Recognizing a Helix End on a Bacterial-Like Globin: A Nanobody Case Study

A phenylalanine sits where a helix of this target gives way to a loop, and its broad aromatic ring is the most distinctive feature of the site. The target is a bacterial-like globin from Methanomicrobia, and the binder is a nanobody, a single antibody domain. Everything here, structures and outcomes alike, was computed; nothing was measured in an assay.

Target sequence: MAGTLYERLGGYSVIAAVVDGLMARIAEDKRLAKYFAGHGDNSKKRLRQMLVEMICQLTRGPCFYLGRDMSTVHKGLGINGSEWQVFITHLIGELDSFAVPDEEQKDLLKLLNSIKNDIVEAP
Starting nanobody: EVQLVESGGGVVQPGGSLRLSCVASRIPVSLSVMAWYRQTPGNQRDWLATINSGGSTSYADSVKGRFTVSRDNAKNTVYLQMNSLRPEDTALYYCRDPINNYWGQGTLVTVSS

Modelled complex:
Amino acid sequence: MAGTLYERLGGYSVIAAVVDGLMARIAEDKRLAKYFAGHGDNSKKRLRQMLVEMICQLTRGPCFYLGRDMSTVHKGLGINGSEWQVFITHLIGELDSFAVPDEEQKDLLKLLNSIKNDIVEAP
Amino acid sequence: EVQLVESGGGVVQPGGSLRLSCVASRIPVSLSVMAWYRQTPGNQRDWLATINSGGSTSYADSVKGRFTVSRDNAKNTVYLQMNSLRPEDTALYYCRDPINNYWGQGTLVTVSS
Repeated sequence: MAGTLYERLGGYSVIAAVVDGLMARIAEDKRLAKYFAGHGDNSKKRLRQMLVEMICQLTRGPCFYLGRDMSTVHKGLGINGSEWQVFITHLIGELDSFAVPDEEQKDLLKLLNSIKNDIVEAP
Repeated sequence: EVQLVESGGGVVQPGGSLRLSCVASRIPVSLSVMAWYRQTPGNQRDWLATINSGGSTSYADSVKGRFTVSRDNAKNTVYLQMNSLRPEDTALYYCRDPINNYWGQGTLVTVSS
């Protein structure tokens, strides 16, 4: 009787709203702001949409992520484990503000952890 | 078109209780994510509590154990029960549909001796 994680999260509208809030949090955090230097509004909109589609597909929603693979996109950025944790902390806060239950949060974080090594390059 | 109307604010002594109401029009609260925020002058609106469409709730640390969000689907109304009020809880309180970004006009709560 269990639905997909996509459905349990509340579907596309919830995922999109969570991503919008997450990106606002990240843009204001000095520890992560360097990764957005030089990006205009259109580039940020493309990143936002790619993140929505990636999470949608990862959770078995009806979406297709059409970007490059995570290791190629992040190669050379030097993202470290501390910065990854800052990102995850912002995501958890946003999920809480939408009352996503703990079990669904844990399931999403497990899926994101499975791609962490494609993103994080430094200790 | 969509309207969120808060009520129930007022003046209360420290340690007292108030229940705020948010009546929604043209959206069913039973299918919505509904949240409460508050704002003091010169500051951003702070998130307090959320109830999602499935009935799950979440609270900011500053209000856990003192505030409870609930809803009455027949009345299309969301509530915020506020107990053990402190002077620091003095603020303008808003309800919000964060998915569609609708805000109410707010109801003032003043906690003073």

Residues are numbered sequentially along each chain, not by an antibody scheme. The phenylalanine is target F98. Before it on the helix come E94, D96 and S97; after it the loop runs through A99, V100 and P101. Target S13 and V14, on another helix, lie close by.

In the starting model, three CDR2 side chains of the binder hydrogen-bonded to the target's backbone: T50 to S97, N52 to A99 and S58 to D96. T50 also packed against S97, F98 and A99, while N52 and S58 packed against A99. Framework residue W47 lay against D96 and S97. From CDR3, P98 covered target F98, and I99 reached S13, V14 and F98. This design was the first current lead.

1. The first variant changed the current lead at four binder positions: P28→D/S53→A/P98→L/I99→L. It was far less likely to bind, by the model, and the lead stayed. P28 in CDR1 and S53 in CDR2 had made no steady contact, whereas P98 and I99 in CDR3 had packed on target F98, with I99 also on S13 and V14. The variant gave no reliable placement. Both leucines are greasy, so lost hydrophobicity is an unlikely cause; a change of side-chain shape may have mattered, but the four edits cannot be separated.

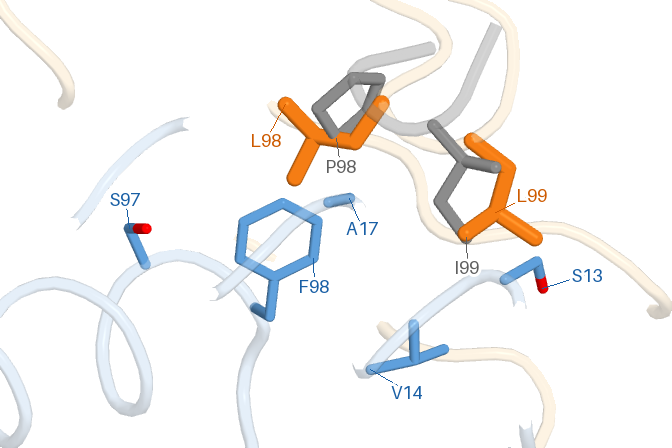
Edits P98→L and I99→L, old side chains gray and new ones orange, drawn in the earlier design's pose beside target S13, V14, A17, S97 and F98 in blue. Each close-up shows one of several predicted models, with close polar atoms joined by dashes; the description keeps to bonds found in a majority of the models.

2. The next variant combined N52→S/T57→A/S58→E/P98→V on the current lead. By the model it was far less likely to bind, so nothing was carried forward. N52 and S58 had each hydrogen-bonded to the target's backbone, at A99 and D96; T57 had only grazed A99, and P98 had covered F98. No dependable pose remained. One plausible contributor is the negative charge of E58 close to target D96, though the other three edits may share the blame.

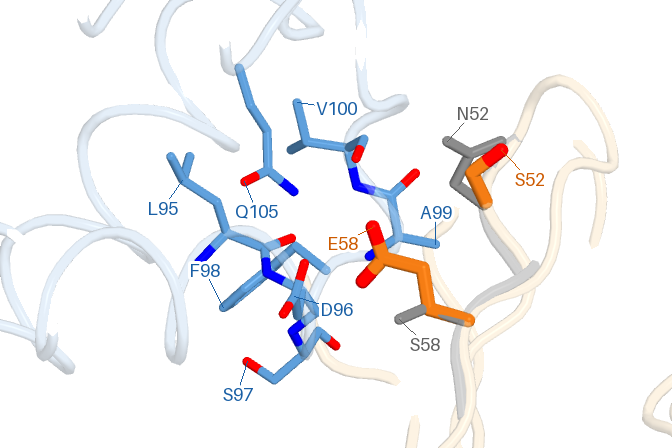
Edits N52→S and S58→E, drawn in the earlier design's pose beside target D96, S97, F98 and A99.

3. A single CDR3 edit, P98→K, made the third variant. It was more likely to bind, by the model, and became the current lead. The proline had packed on target F98 without a hydrogen bond. The lysine kept that packing and added hydrogen bonds to both the backbone and the side chain of S97, while binder V33 in CDR1 now also rested on F98. Lysine's positive charge probably suits a site with acidic E94 and D96 nearby.

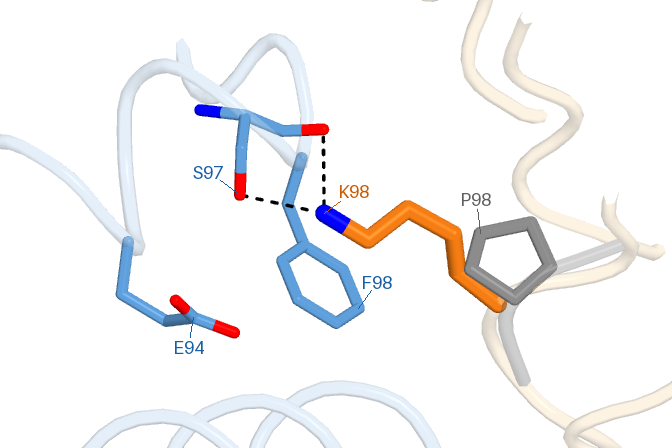
Edit P98→K beside target E94, S97 and F98.

4. The fourth variant put a branched, greasy side chain in CDR2, T50→I, on the lead carrying K98. It was far less likely to bind, by the model, and was dropped. T50 had hydrogen-bonded to the backbone of S97 while packing against S97, F98 and A99. With isoleucine, no trustworthy pose emerged. Isoleucine has no hydroxyl to replace that hydrogen bond, which is a likely reason.

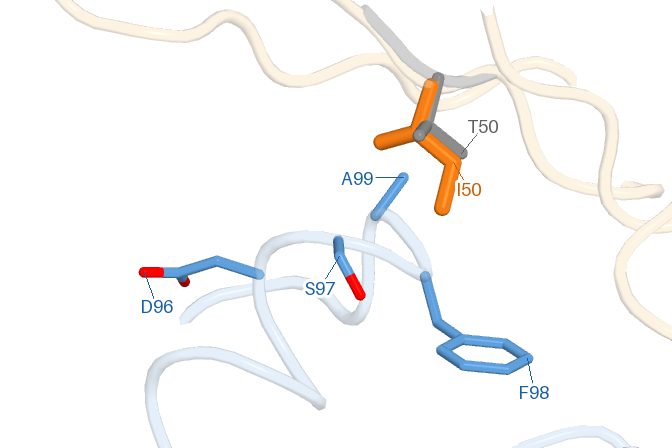
Edit T50→I, drawn in the earlier design's pose beside target D96, S97, F98 and A99.

5. Four CDR2 edits came together in the fifth variant, T50→V/S56→D/T57→I/S58→Y. The model rated it far less likely to bind, and the lead was kept. T50 and S58 had supplied hydrogen bonds to the backbone of S97 and D96, while S56 had lightly touched A99 and P101, and T57 only A99. The new set found no confident arrangement. Valine cannot replace threonine's hydrogen bond, and that may have contributed, but this variant alone cannot assign the loss.

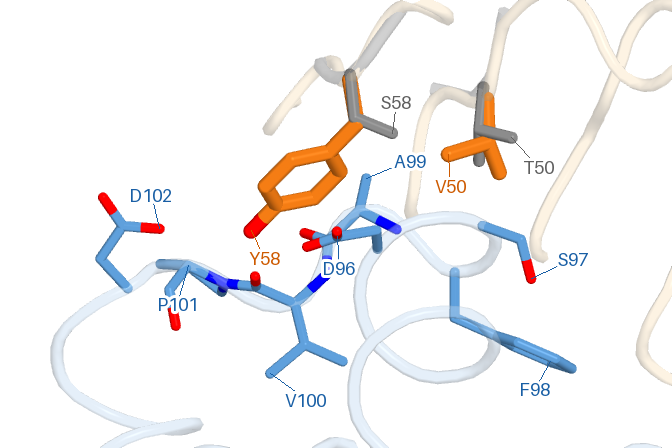
Edits T50→V and S58→Y, drawn in the earlier design's pose beside target D96, S97, F98, A99 and P101.

6. Next, T50→V was tried alone on the current lead. This variant was less likely to bind, by the model, though the drop was smaller than in the previous trial, and the lead stayed in place. Instead of holding S97, F98 and A99, position 50 now made only slight contact with target T89, I92 and G93, because the whole binder had settled in a different pose. Valine is close to threonine in size but lacks the hydroxyl, so the lost hydrogen bond is the likeliest reason.

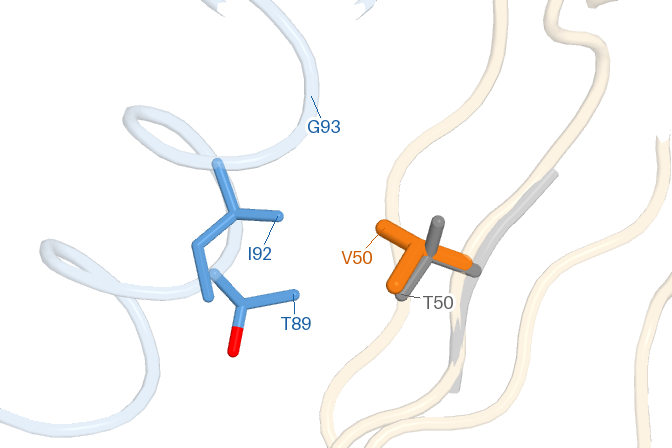
Edit T50→V in its new pose, with the old binder laid onto it, beside target T89, I92 and G93.

7. The seventh variant tested a polar amide at the same place, T50→N. By the model it was far less likely to bind, and it was set aside. Threonine's hydrogen bond to the S97 backbone and its packing on S97, F98 and A99 had no modelled replacement, since no firm pose was found. Asparagine can form hydrogen bonds, so polarity alone seems insufficient here; its different size and shape may not fit.

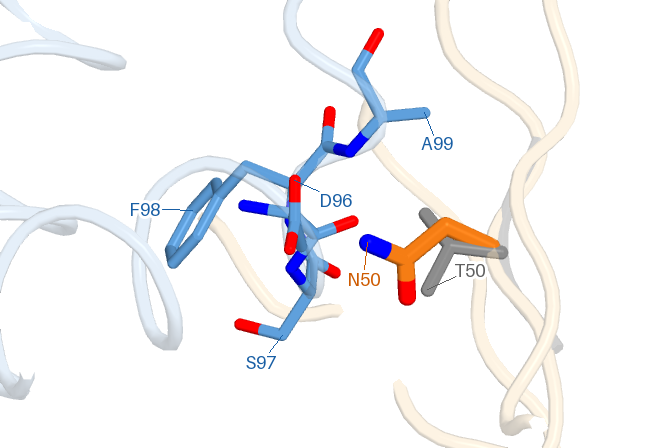
Edit T50→N, drawn in the earlier design's pose beside target D96, S97, F98 and A99.

8. The eighth variant joined three CDR2 edits to one in CDR3: N52→M/S56→F/T57→I/K98→T. It was far less likely to bind, by the model, leaving the lead unchanged. N52 had hydrogen-bonded to the backbone of A99, K98 had bonded to S97 and packed on F98, and S56 and T57 had made only light contacts with the loop. None of this survived in a confident pose. Threonine lacks lysine's charge and length, and methionine lacks asparagine's polar amide; either loss could matter, but they were not tested apart here.

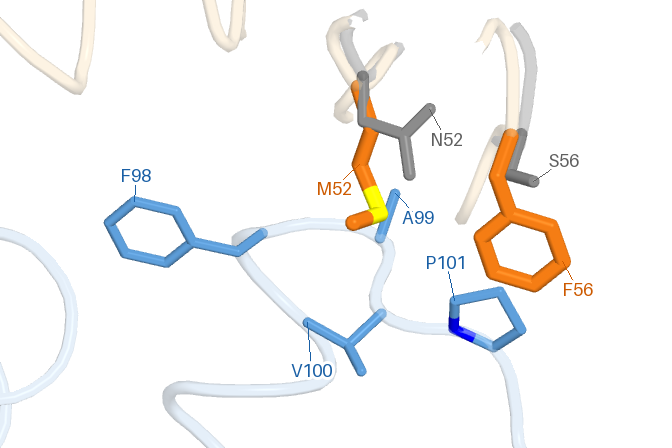
Edits N52→M and S56→F, drawn in the earlier design's pose beside target F98, A99, V100 and P101.

9. A lone CDR2 edit, N52→W, defined the ninth variant. The model made it far less likely to bind, so N52 was retained. The asparagine had both packed on A99 and hydrogen-bonded to its backbone. The tryptophan variant had no pose the model could support. Its side chain is much larger, and there may be no room for it this close to the loop.

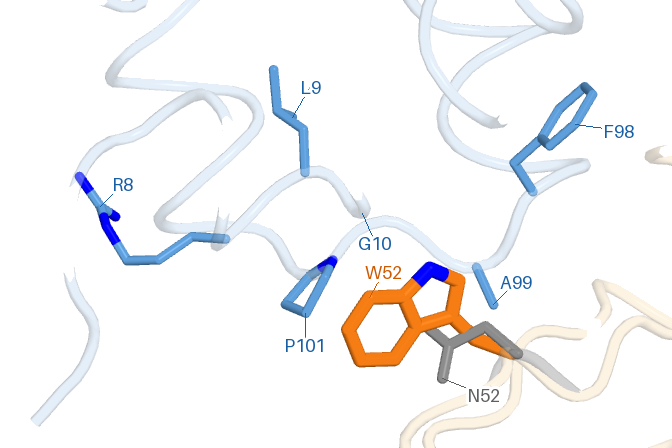
Edit N52→W, drawn in the earlier design's pose beside target R8, L9, G10, F98, A99 and P101.

10. The tenth variant returned to CDR3 with K98→Q. It was far less likely to bind, by the model, and K98 stayed in the lead. The lysine had hydrogen-bonded to the backbone and side chain of S97 and packed on F98; the glutamine yielded no convincing pose. Glutamine is polar but uncharged, which suggests that lysine's positive charge near E94 and D96 is important.

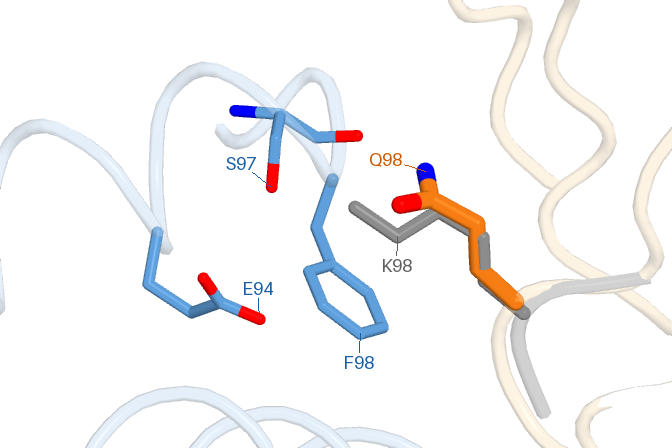
Edit K98→Q, drawn in the earlier design's pose beside target E94, S97 and F98.

11. In the eleventh variant, S58→G stripped the side chain from one CDR2 position. By the model, it was far less likely to bind, and the lead held. S58 had hydrogen-bonded to the backbone of D96 and packed on A99. Glycine has no side chain to do either, which probably explains why no confident pose was recovered.

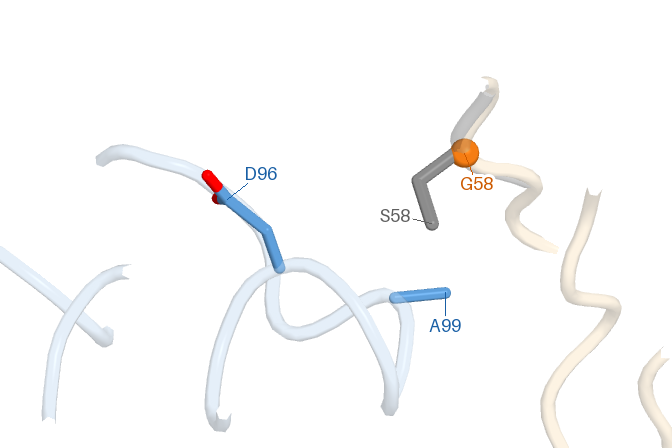
Edit S58→G, drawn in the earlier design's pose beside target D96 and A99.

12. The twelfth variant carried one CDR3 edit, N100→K. It was more likely to bind, by the model, and took over as the current lead. Neither the asparagine nor the lysine made a steady contact with the target, so the contacts do not explain the gain. A longer-range attraction to the site's acidic residues is possible, but unproven.

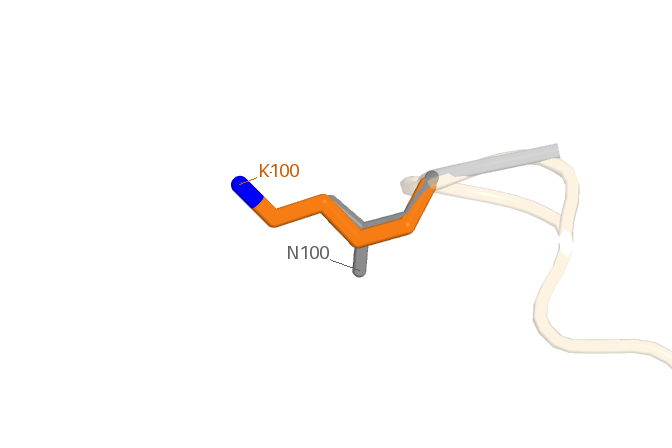
Edit N100→K, with no target residue close enough to be drawn.

13. With K98 and K100 both in the lead, the thirteenth variant made the CDR2 edit S56→Y. It was about as likely to bind, by the model, and was not carried forward. The serine had only brushed A99 and P101, while the tyrosine packed on P101. An aromatic ring often sits well against proline, yet here the added contact brought no clear predicted benefit.

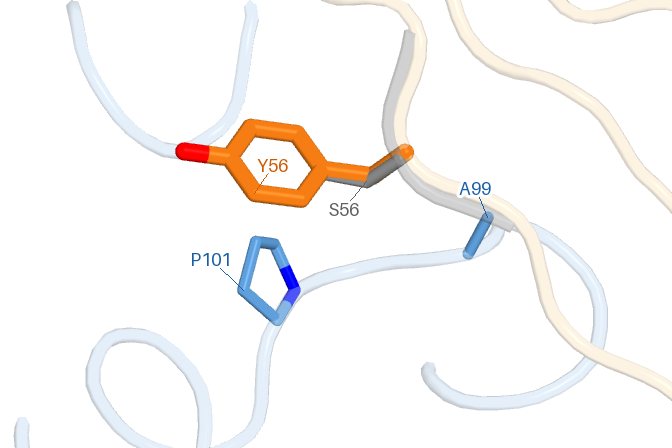
Edit S56→Y beside target A99 and P101.

14. The fourteenth variant brought in L31→R/S32→T from CDR1 and G54→A/S56→Y from CDR2. It was more likely to bind, by the model, and all four edits entered the current lead. Only Y56 made a steady contact, again on P101; positions 31, 32 and 54 had none before or after. Since S56→Y alone had changed little, the other edits, or the combination, probably mattered. The contacts do not show which.

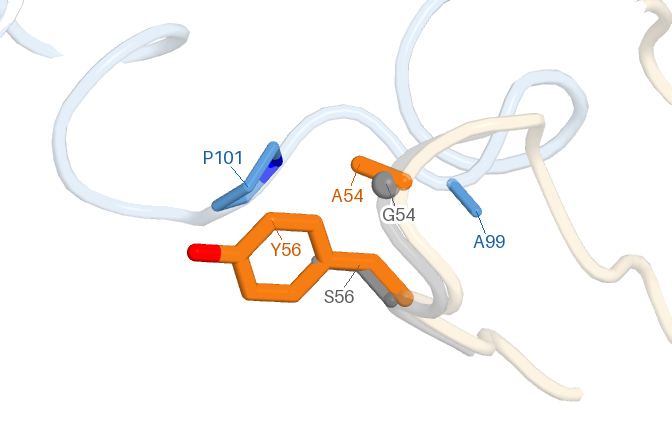
Edits G54→A and S56→Y beside target A99 and P101.

15. The fifteenth variant took the new lead and made one edit, Y56→G. It was less likely to bind, by the model, so Y56 remained. The tyrosine had packed on P101, whereas the glycine only skimmed A99. Losing the aromatic side chain is the probable reason, and it suggests that Y56 was useful in this lead.

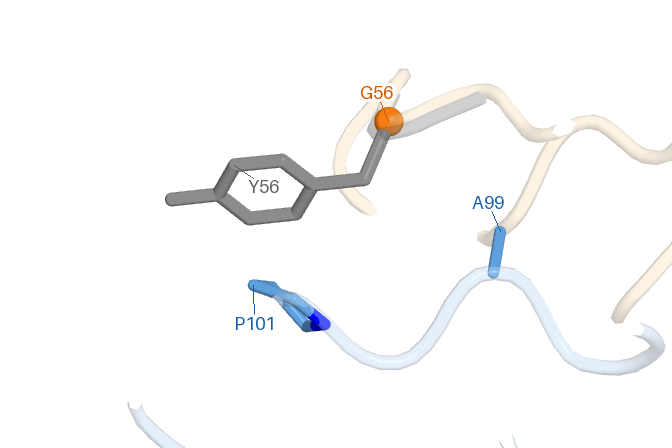
Edit Y56→G beside target A99 and P101.

16. The sixteenth variant placed an acid in CDR1, V33→D. By the model it was far less likely to bind, and V33 was kept. The valine had packed on F98; with aspartate, no pose was reliable. A negative charge is a poor match for a greasy aromatic ring, and the acidic residues nearby may have made matters worse.

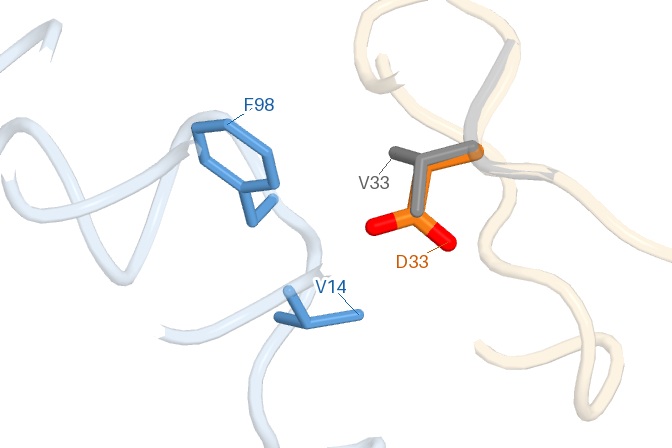
Edit V33→D, drawn in the earlier design's pose beside target V14 and F98.

The best design overall was the lead that emerged from the fourteenth trial, with R31, T32, A54, Y56, K98 and K100 replacing the starting residues. By the model, it was far more likely to bind than the starting nanobody, and its predicted interface was confident.

Final nanobody: EVQLVESGGGVVQPGGSLRLSCVASRIPVSRTVMAWYRQTPGNQRDWLATINSAGYTSYADSVKGRFTVSRDNAKNTVYLQMNSLRPEDTALYYCRDKIKNYWGQGTLVTVSS

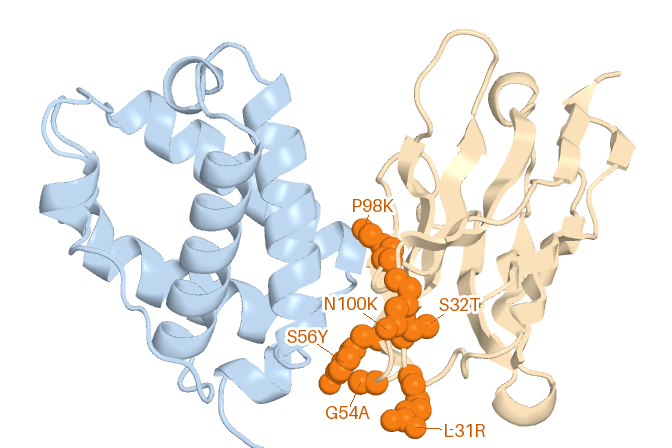
The whole final complex, target in pale blue and binder in pale orange, with the side chains that differ from the start as orange spheres.

What this target appears to want is a binder that grips the exposed backbone around F98 while covering its ring. The predictions favor three small or medium polar side chains in CDR2. At position 50, threonine outranked isoleucine, valine and asparagine, each tested alone, so both its hydroxyl and its shape seem to count. At 52, asparagine is favored over bulky tryptophan; serine and methionine appeared only in failing combinations, so their own effects are unknown. At 58, serine is favored over glycine, while glutamate and tyrosine were likewise tried only in company.

Around the ring, the predictions favor lysine at 98, which beat proline and glutamine in single edits, and a greasy residue at 33, where aspartate fared badly. I99 packs on S13 and V14 in the final model, but its one replacement, leucine, was never isolated. W47 lies against D96 and S97 and was never varied. Tyrosine at 56 can cover P101; its value was neutral in one lead and plain in a later one. Lysine at 100 helped without a visible contact, and the benefit of R31, T32 and A54 remains shared.

The things to avoid, on these predictions, are losing the hydrogen-bonding side chains at 50 and 58, forcing a large ring in at 52, removing the positive charge at 98, and placing a negative charge against F98.